# A nanobody against the helices and proline loop of acylphosphatase

Two consecutive prolines mark this site on a bacterial acylphosphatase, and the first presents a backbone carbonyl just beyond the end of a helix. Their loop, that helix and a second helix form the surface addressed by a nanobody. Every structure and binding outcome here came from a predictive model, and none was measured in an assay.

Target sequence: MADREAHVIVSGRVQGVWFRASTKEAADRVGARGWVRNLPDGRVEALIQGSEEQVRAVIDFMKVGPPGARVEDIQVVWKEPDQVYDSFSITYA

Starting nanobody: EVQLVESGGGLVQTGDSLRLSCAASGSLSSDYVMAWFRQAPGKQRELVARVDSDGTAYYADFAKVRFTISRDTAKQTVYLQMSSLRPEDTAVYYCAVAEGAFLYWGQGTQVTVSS

Numbering runs sequentially along each chain and follows no antibody scheme. Initially, the binder's CDR1 and CDR2 faced the target's Val64 and the loop around Pro67, while CDR3 reached Glu25, Ala26, Arg29 and Asp60 on the helices. The framework contributed too, including a salt bridge from binder Arg45 to target Asp60. Each trial mutated the parent, meaning the best design up to that point.

## The Val64 patch and the helix faces

Trial 1 introduced Val33Ile, Tyr58Met and Ala98Gly, and the result was a decline in predicted binding. In the parent, binder Val33 of CDR1 rested on target Val64 and Pro67, Tyr58 of CDR2 lay against Arg70, and Ala98 of CDR3 grazed Val64 and Gly65. The variant could not be placed reliably. Isoleucine may have crowded the patch, or glycine loosened CDR3, but the causes could not be separated.

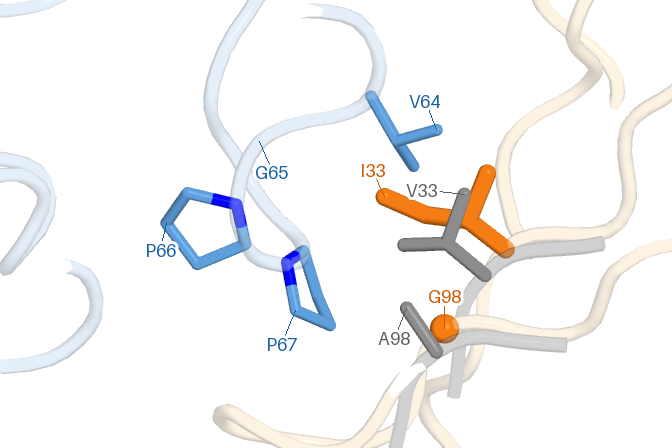
Val33Ile and Ala98Gly near target Val64, Gly65, Pro66 and Pro67, with old side chains gray, new ones orange and target residues blue. Only one of the repeated predictions is pictured each time, with dashes for its possible hydrogen bonds; the text counts only contacts that most of the models share.

Bearing Tyr58His, Phe102Leu and Leu103Val, the binder of trial 2 was predicted to bind much less strongly. These binder positions had leaned on target Arg70, Arg29 and Asp60, respectively. Charged side chains have carbon stems that hydrophobic groups can cover, and all three replacements offered less covering surface. No dependable pose emerged to test that explanation.

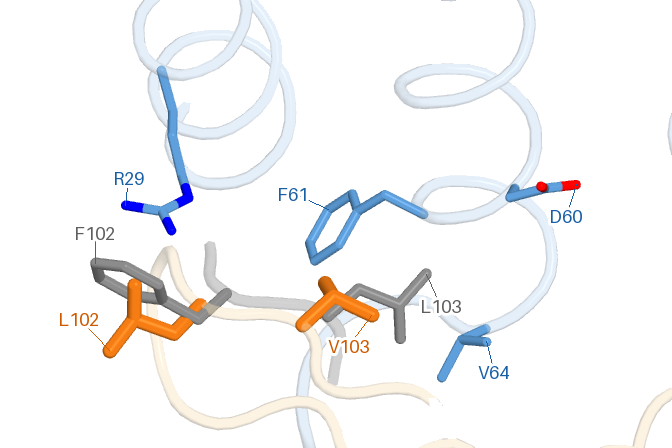
Leu103Val and Phe102Leu, laid onto the parent's pose, with target Arg29, Asp60, Phe61 and Val64.

Trial 3 combined Asp31Phe, Ala101Arg and Phe102Asp, and the model rated it far looser than the parent. Binder Asp31 had touched target Pro67, Ala101 had nestled against Glu25 and Ala26, and Phe102 had covered Arg29. The new charges might look complementary to Glu25 and Arg29, yet the variant's position was uncertain. Exposed salt bridges often repay little of the cost of lost packing.

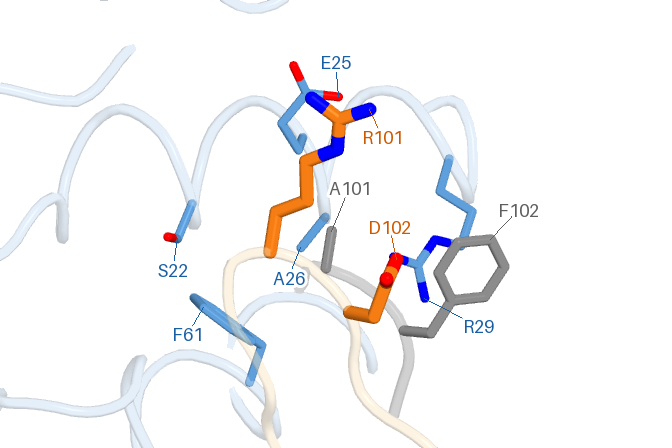
Ala101Arg and Phe102Asp beside target Glu25, Ala26 and Arg29.

With Ala35Leu, Ala101Asn and Phe102Asp in trial 4, computed binding deteriorated sharply. Binder Ala35 had only brushed target Val64, and may have lacked room for leucine. The other mutations again made CDR3 more polar opposite Ala26 and Arg29. Phe102Asp was common to this trial and the previous one, but neither isolated it or gave a trustworthy structure.

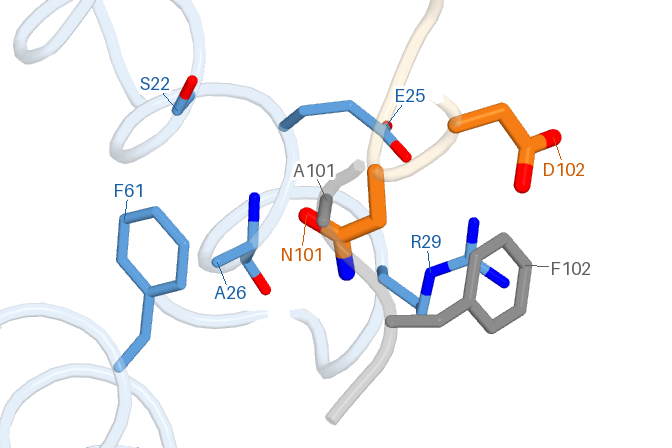
Ala101Asn and Phe102Asp with target Ser22, Glu25, Ala26, Arg29 and Phe61.

## The loop from Pro66 to Arg70

The Tyr32Leu, Asp52Gly and Tyr58Phe variant of trial 5 was expected to bind about as strongly as the parent. The binder gave up Tyr32's light touch on target Pro67 and Asp52's hydrogen bond to the Gly68 backbone. Phe58 lay on Val71 and Glu72 instead of Arg70, and Leu103 gained packing on Val64. Either the lost contacts mattered little or the new ones compensated. The parent was retained.

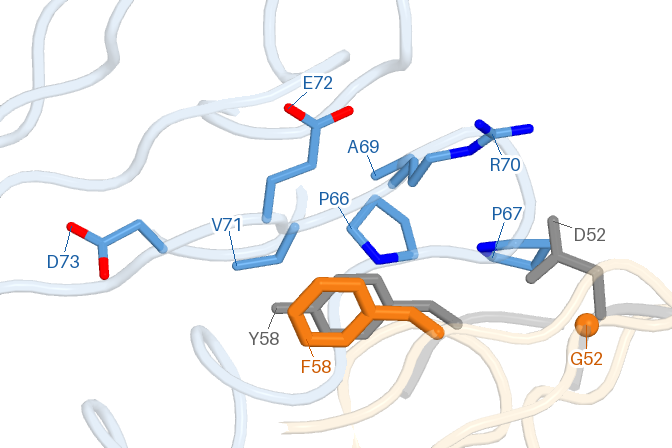
Tyr58Phe and Asp52Gly along the target stretch from Pro66 to Asp73.

Trial 6 introduced Arg50Gln alone, and a large drop in predicted binding followed. Binder Arg50, in CDR2, had packed on target Val64 and hydrogen-bonded to the backbones of Val64 and Ala69. Arginine's long side chain ends in several donors, well suited to the carbonyls left exposed where a helix ends. Glutamine, shorter and neutral, probably could not span them, although the variant had no reliable pose to inspect.

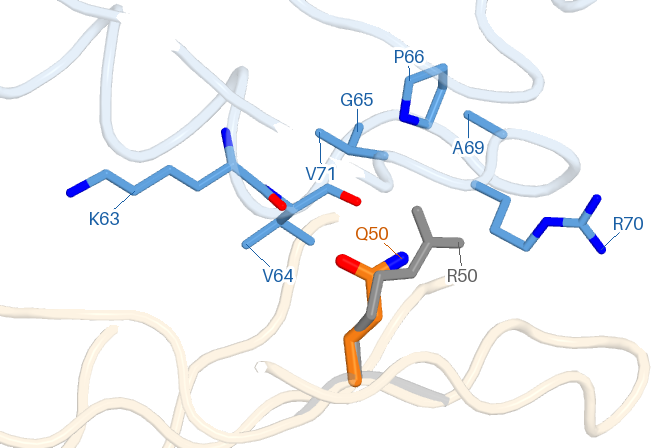
Arg50Gln, laid onto the parent's pose, with target Val64, Pro66 and Ala69.

## Asp60 and the edges of the site

Carrying only Leu103Asn, the binder of trial 7 was modelled as binding far more weakly and found no well-defined placement. Binder Leu103 had packed against target Asp60, next to Phe61 and Val64. Asparagine is similar to leucine in size but polar, which suggests that this spot called for nonpolar surface despite the nearby acid.

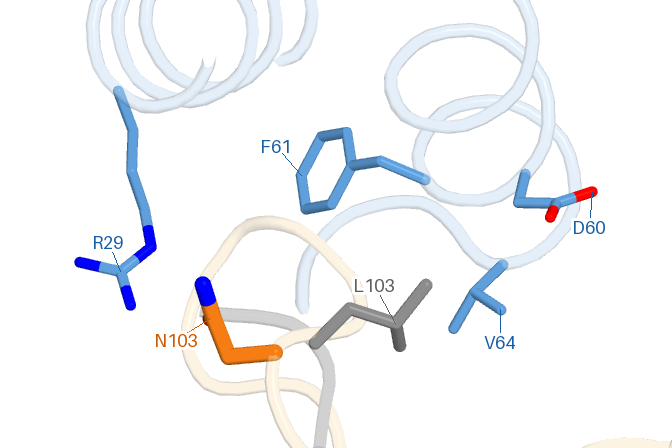
Leu103Asn, laid onto the parent's pose, with target Arg29, Asp60, Phe61 and Val64.

Trial 8 made Asp54Glu, Thr56Ile and Tyr58Ser, all in CDR2, and came out likely tighter than the parent in the prediction. Binder position 54 had no stable contact before or after. Ile56 gained a faint contact with target Arg70, Ser58 merely skimmed that arginine where tyrosine had packed on it, and Asp52 lost its bond to the Gly68 backbone. These contacts did not explain the gain. All three mutations were carried forward.

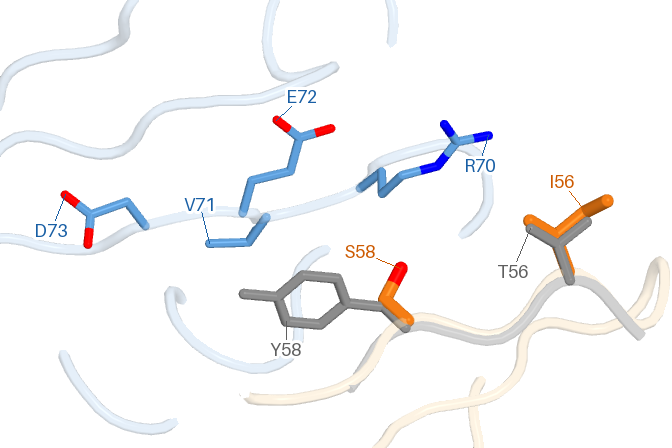
Tyr58Ser and Thr56Ile near target Arg70, Val71, Glu72 and Asp73.

For Ala101Ser in trial 9, computed binding persisted essentially unchanged. Binder Ala101 had packed on target Glu25 and Ala26. Serine packed on Ser22 and Glu25, hydrogen-bonded to Glu25 and Arg29, and added a backbone bond to Arg29. Such bonds replace ones already made with water, which may be why they brought no net benefit. Alanine stayed.

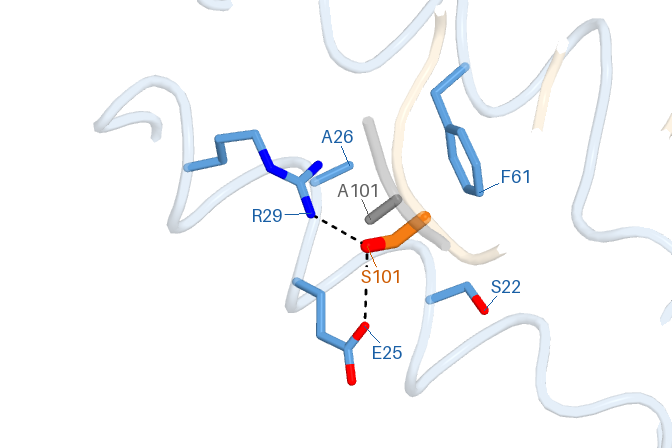
Ala101Ser among target Ser22, Glu25, Ala26, Arg29 and Phe61.

The Ser58Pro, Ala98Gly and Leu103Ala variant of trial 10 was expected to bind much less strongly. Binder Ser58 and Ala98 had been marginal neighbours of target Arg70 and Val64, while Leu103 covered Asp60. Alanine removed most of that cover, and proline and glycine could each have disturbed the backbone. With the pose unresolved, any of them might have been responsible.

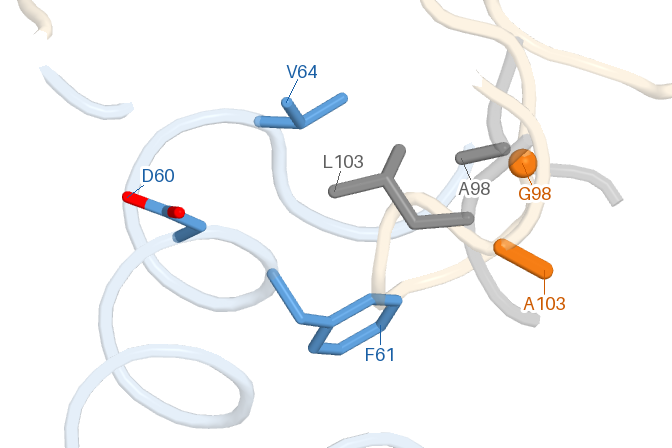
Leu103Ala and Ala98Gly, laid onto the parent's pose, with target Asp60, Phe61 and Val64.

## Pro67 and the helix contacts of CDR3

Trial 11 introduced Asp52Ser and yielded an improvement in predicted binding. Binder Asp52 had by then only grazed target Pro67, whereas serine packed against it. A proline ring and its neighbouring carbonyls offer little to a negative charge, so a small neutral side chain plausibly approached at lower cost. This variant became the parent.

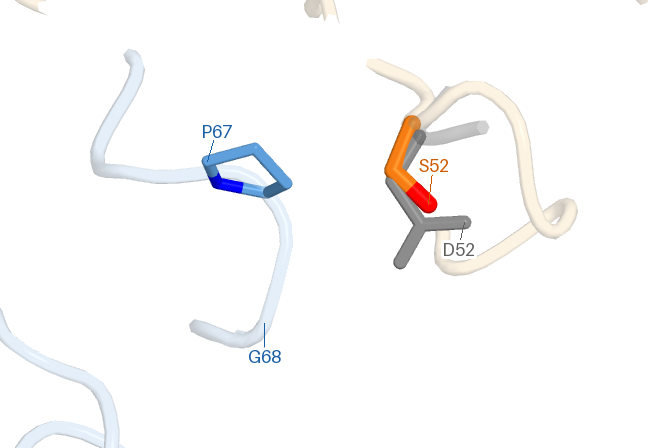
Asp52Ser beside target Pro67 and Gly68.

Bearing Val33Glu, Ser52Gly and Phe102Thr, the binder of trial 12 was predicted to hold the target far less strongly, and its orientation was uncertain. Glutamate put a charge where binder Val33 had met the nonpolar target residues Val64 and Pro67. Glycine removed the side chain that touched Pro67, and threonine replaced the ring over Arg29. Each was a plausible liability, though trial 5 had tolerated Gly52 in another context.

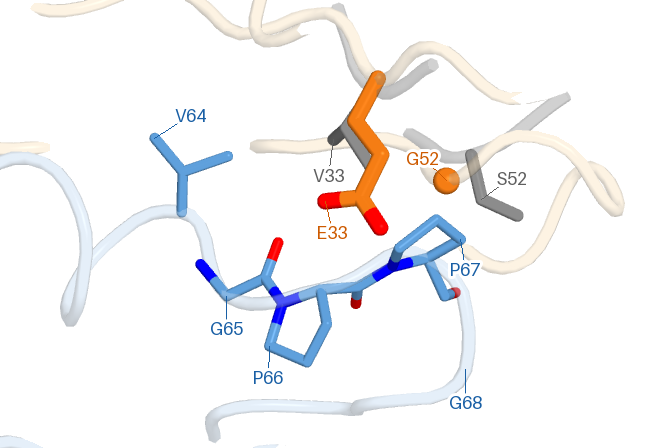
Val33Glu and Ser52Gly, laid onto the parent's pose, with target residues Val64 through Gly68.

Trial 13 joined Asp31Tyr, Phe102Val and Leu103Phe, and the model judged it looser than the parent. Binder Tyr31 still packed on target Pro67, Val102 still met Arg29, and Ser52 gained a hydrogen bond to the Pro67 backbone. However, Phe103 lay on Phe61 and Val64 instead of Asp60, and framework Trp105 also lost Asp60. Uncovering that aspartate, or shrinking the partner of Arg29, may have outweighed the new contacts.

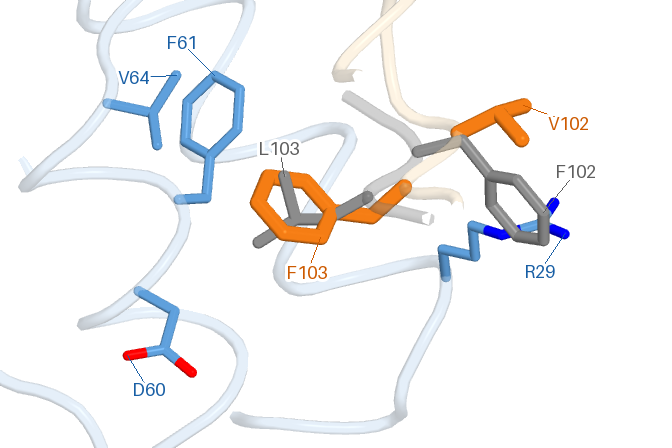
Leu103Phe and Phe102Val with target Arg29, Asp60, Phe61 and Val64.

With Ser52Met, Ala101Asn and Phe102Gln in trial 14, computed binding deteriorated greatly. Methionine added bulk where binder Ser52 had fitted against target Pro67, and two amides replaced the nonpolar groups on Glu25, Ala26 and Arg29. Crowding or lost packing could account for this, but no credible complex was available to distinguish them.

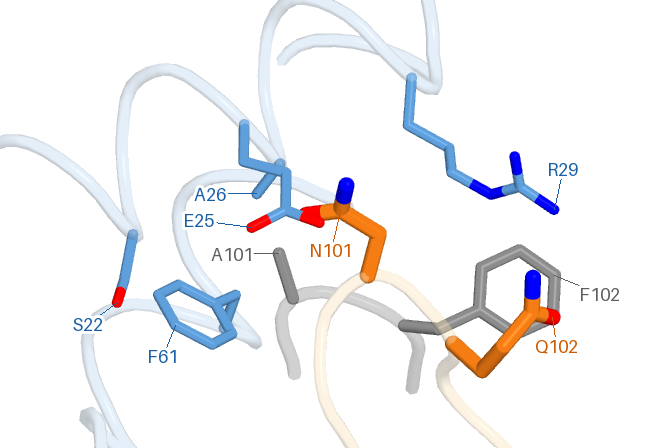
Ala101Asn and Phe102Gln, laid onto the parent's pose, with target Glu25, Ala26 and Arg29.

## The loop backbone and Arg29

The Arg50Gly, Ile56Val and Gly100Ser variant of trial 15 was expected to bind far less strongly and could not be positioned with confidence. In this parent, binder Arg50 bonded to the backbones of target Val64, Pro66 and Ala69. Ile56 lightly touched Arg13 and the stretch from Pro67 to Arg70, and Gly100 just reached Phe61. Given trial 6, removing the arginine was the likeliest cause.

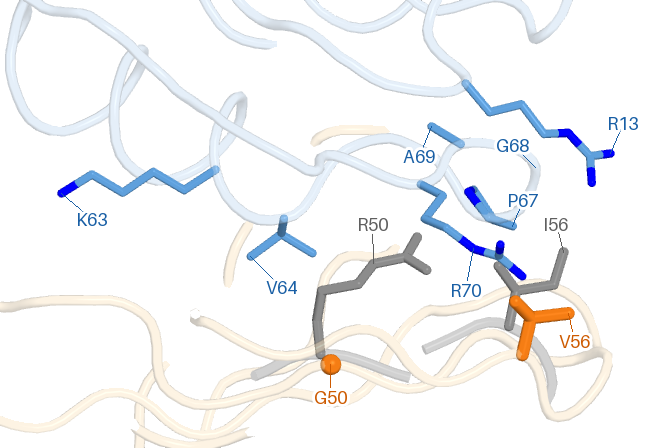
Arg50Gly and Ile56Val with target Arg13, Val64, Pro67, Ala69 and Arg70.

Trial 16 introduced Ala35Ser, Arg50Ser and Ser58Val, and predicted binding fell steeply. Binder Ala35 had made only glancing contact with target Val64, as had Ser58 with Arg70 and Val71. Serine at 50 can donate a hydrogen bond but was presumably too short to bridge the loop's carbonyls. The model again left the pose unsettled.

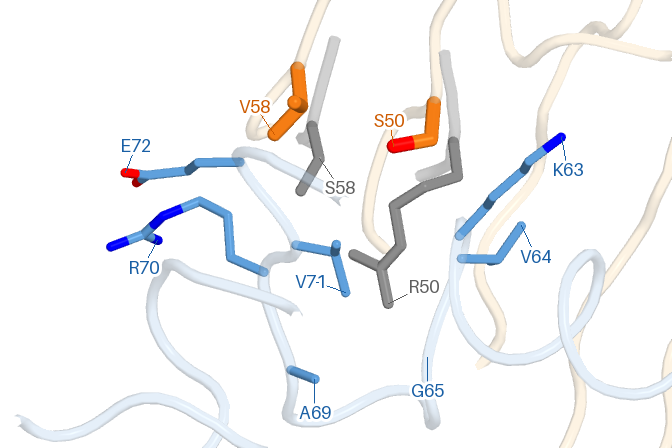
Arg50Ser and Ser58Val with target Val64, Ala69, Arg70 and Val71.

Carrying Gly55Asp, Glu99Gln and Gly100Lys, the binder of trial 17 was modelled as binding more strongly. Binder positions 55 and 99 had no lasting target contact before or after. Position 100 exchanged its slight contact with target Phe61 for a backbone hydrogen bond to Arg29. Elsewhere, Ser52 bonded to the Pro67 backbone and Glu54 packed on that proline, while Asp31 eased away. The binder's loops may have settled better, though no single mutation could take credit. All three were kept.

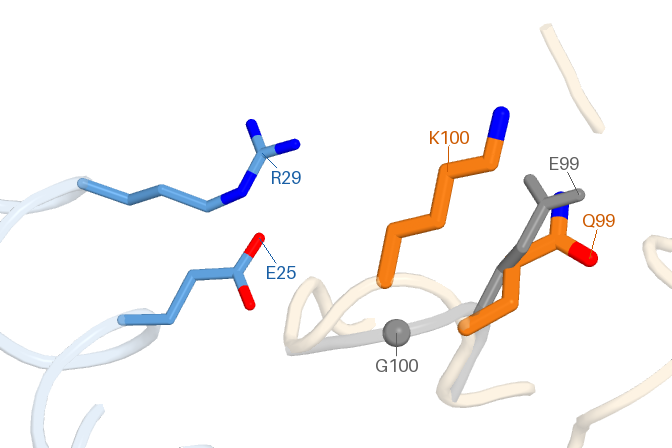
Gly100Lys and Glu99Gln near target Glu25 and Arg29.

Trial 18 combined Asp31Ser, Ala35Val and Arg50Gly, and came out far looser than the parent in the prediction. Binder Ser31 skimmed target Pro67 as aspartate had, and Val35 packed more fully on Val64 than alanine. Gly50, however, made none of arginine's bonds to the loop backbone. The framework also lost Phe37's packing on Asp60, Gln44's hydrogen bond to Arg56 and Leu47's packing on Lys63. The arginine may therefore have helped seat the wider interface.

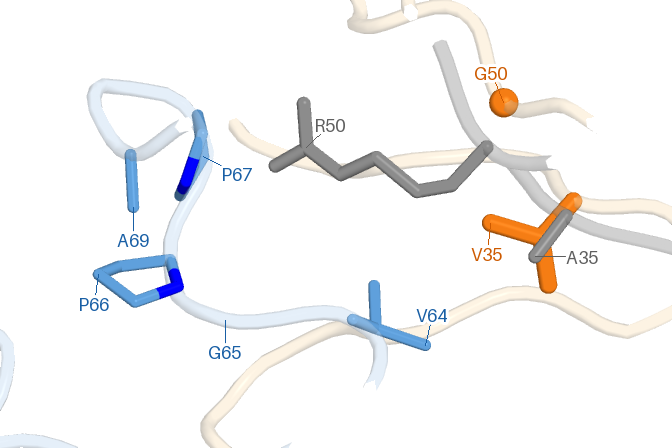
Arg50Gly and Ala35Val with target Val64, Gly65, Pro66, Pro67 and Ala69.

## What the target asks of a binder

The best design came from trial 17 and carried Asp52Ser, Asp54Glu, Gly55Asp, Thr56Ile, Tyr58Ser, Glu99Gln and Gly100Lys. It was predicted to bind far better than the starting nanobody, with a confidently modelled interface.

Final nanobody: EVQLVESGGGLVQTGDSLRLSCAASGSLSSDYVMAWFRQAPGKQRELVARVSSEDIASYADFAKVRFTISRDTAKQTVYLQMSSLRPEDTAVYYCAVAQKAFLYWGQGTQVTVSS

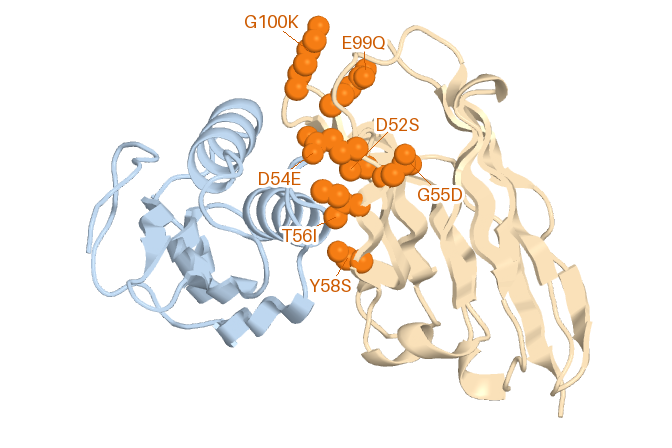
The whole final complex, with the target pale blue, the binder pale orange and side chains that differ from the start as orange spheres.

The predictions favored arginine at binder position 50, bonding to the backbones of target Val64, Pro66 and Ala69, and leucine at 103, covering Asp60 and Phe61. Single mutations supported both, as they did a small neutral serine at 52 against Pro67.

Evidence from combined mutations pointed to Val33 on target Val64 and Pro67, and Phe102 over Arg29. At binder position 101, alanine and serine served about equally. In the best design, Ile56 packed on target Gly68 and Arg70, and Ser58 bonded to the Val71 backbone. The binder's framework residues Phe37, Gln44, Arg45, Leu47 and Trp105, never mutated, held the helix from Arg56 to Val64.

The predictions argued against shortening Arg50, making position 103 polar and, less directly, replacing Phe102 with a smaller or polar group. On this target they favored hydrogen-bond donors for the loop backbone and nonpolar packing on the helices, even where the helix side chains were charged.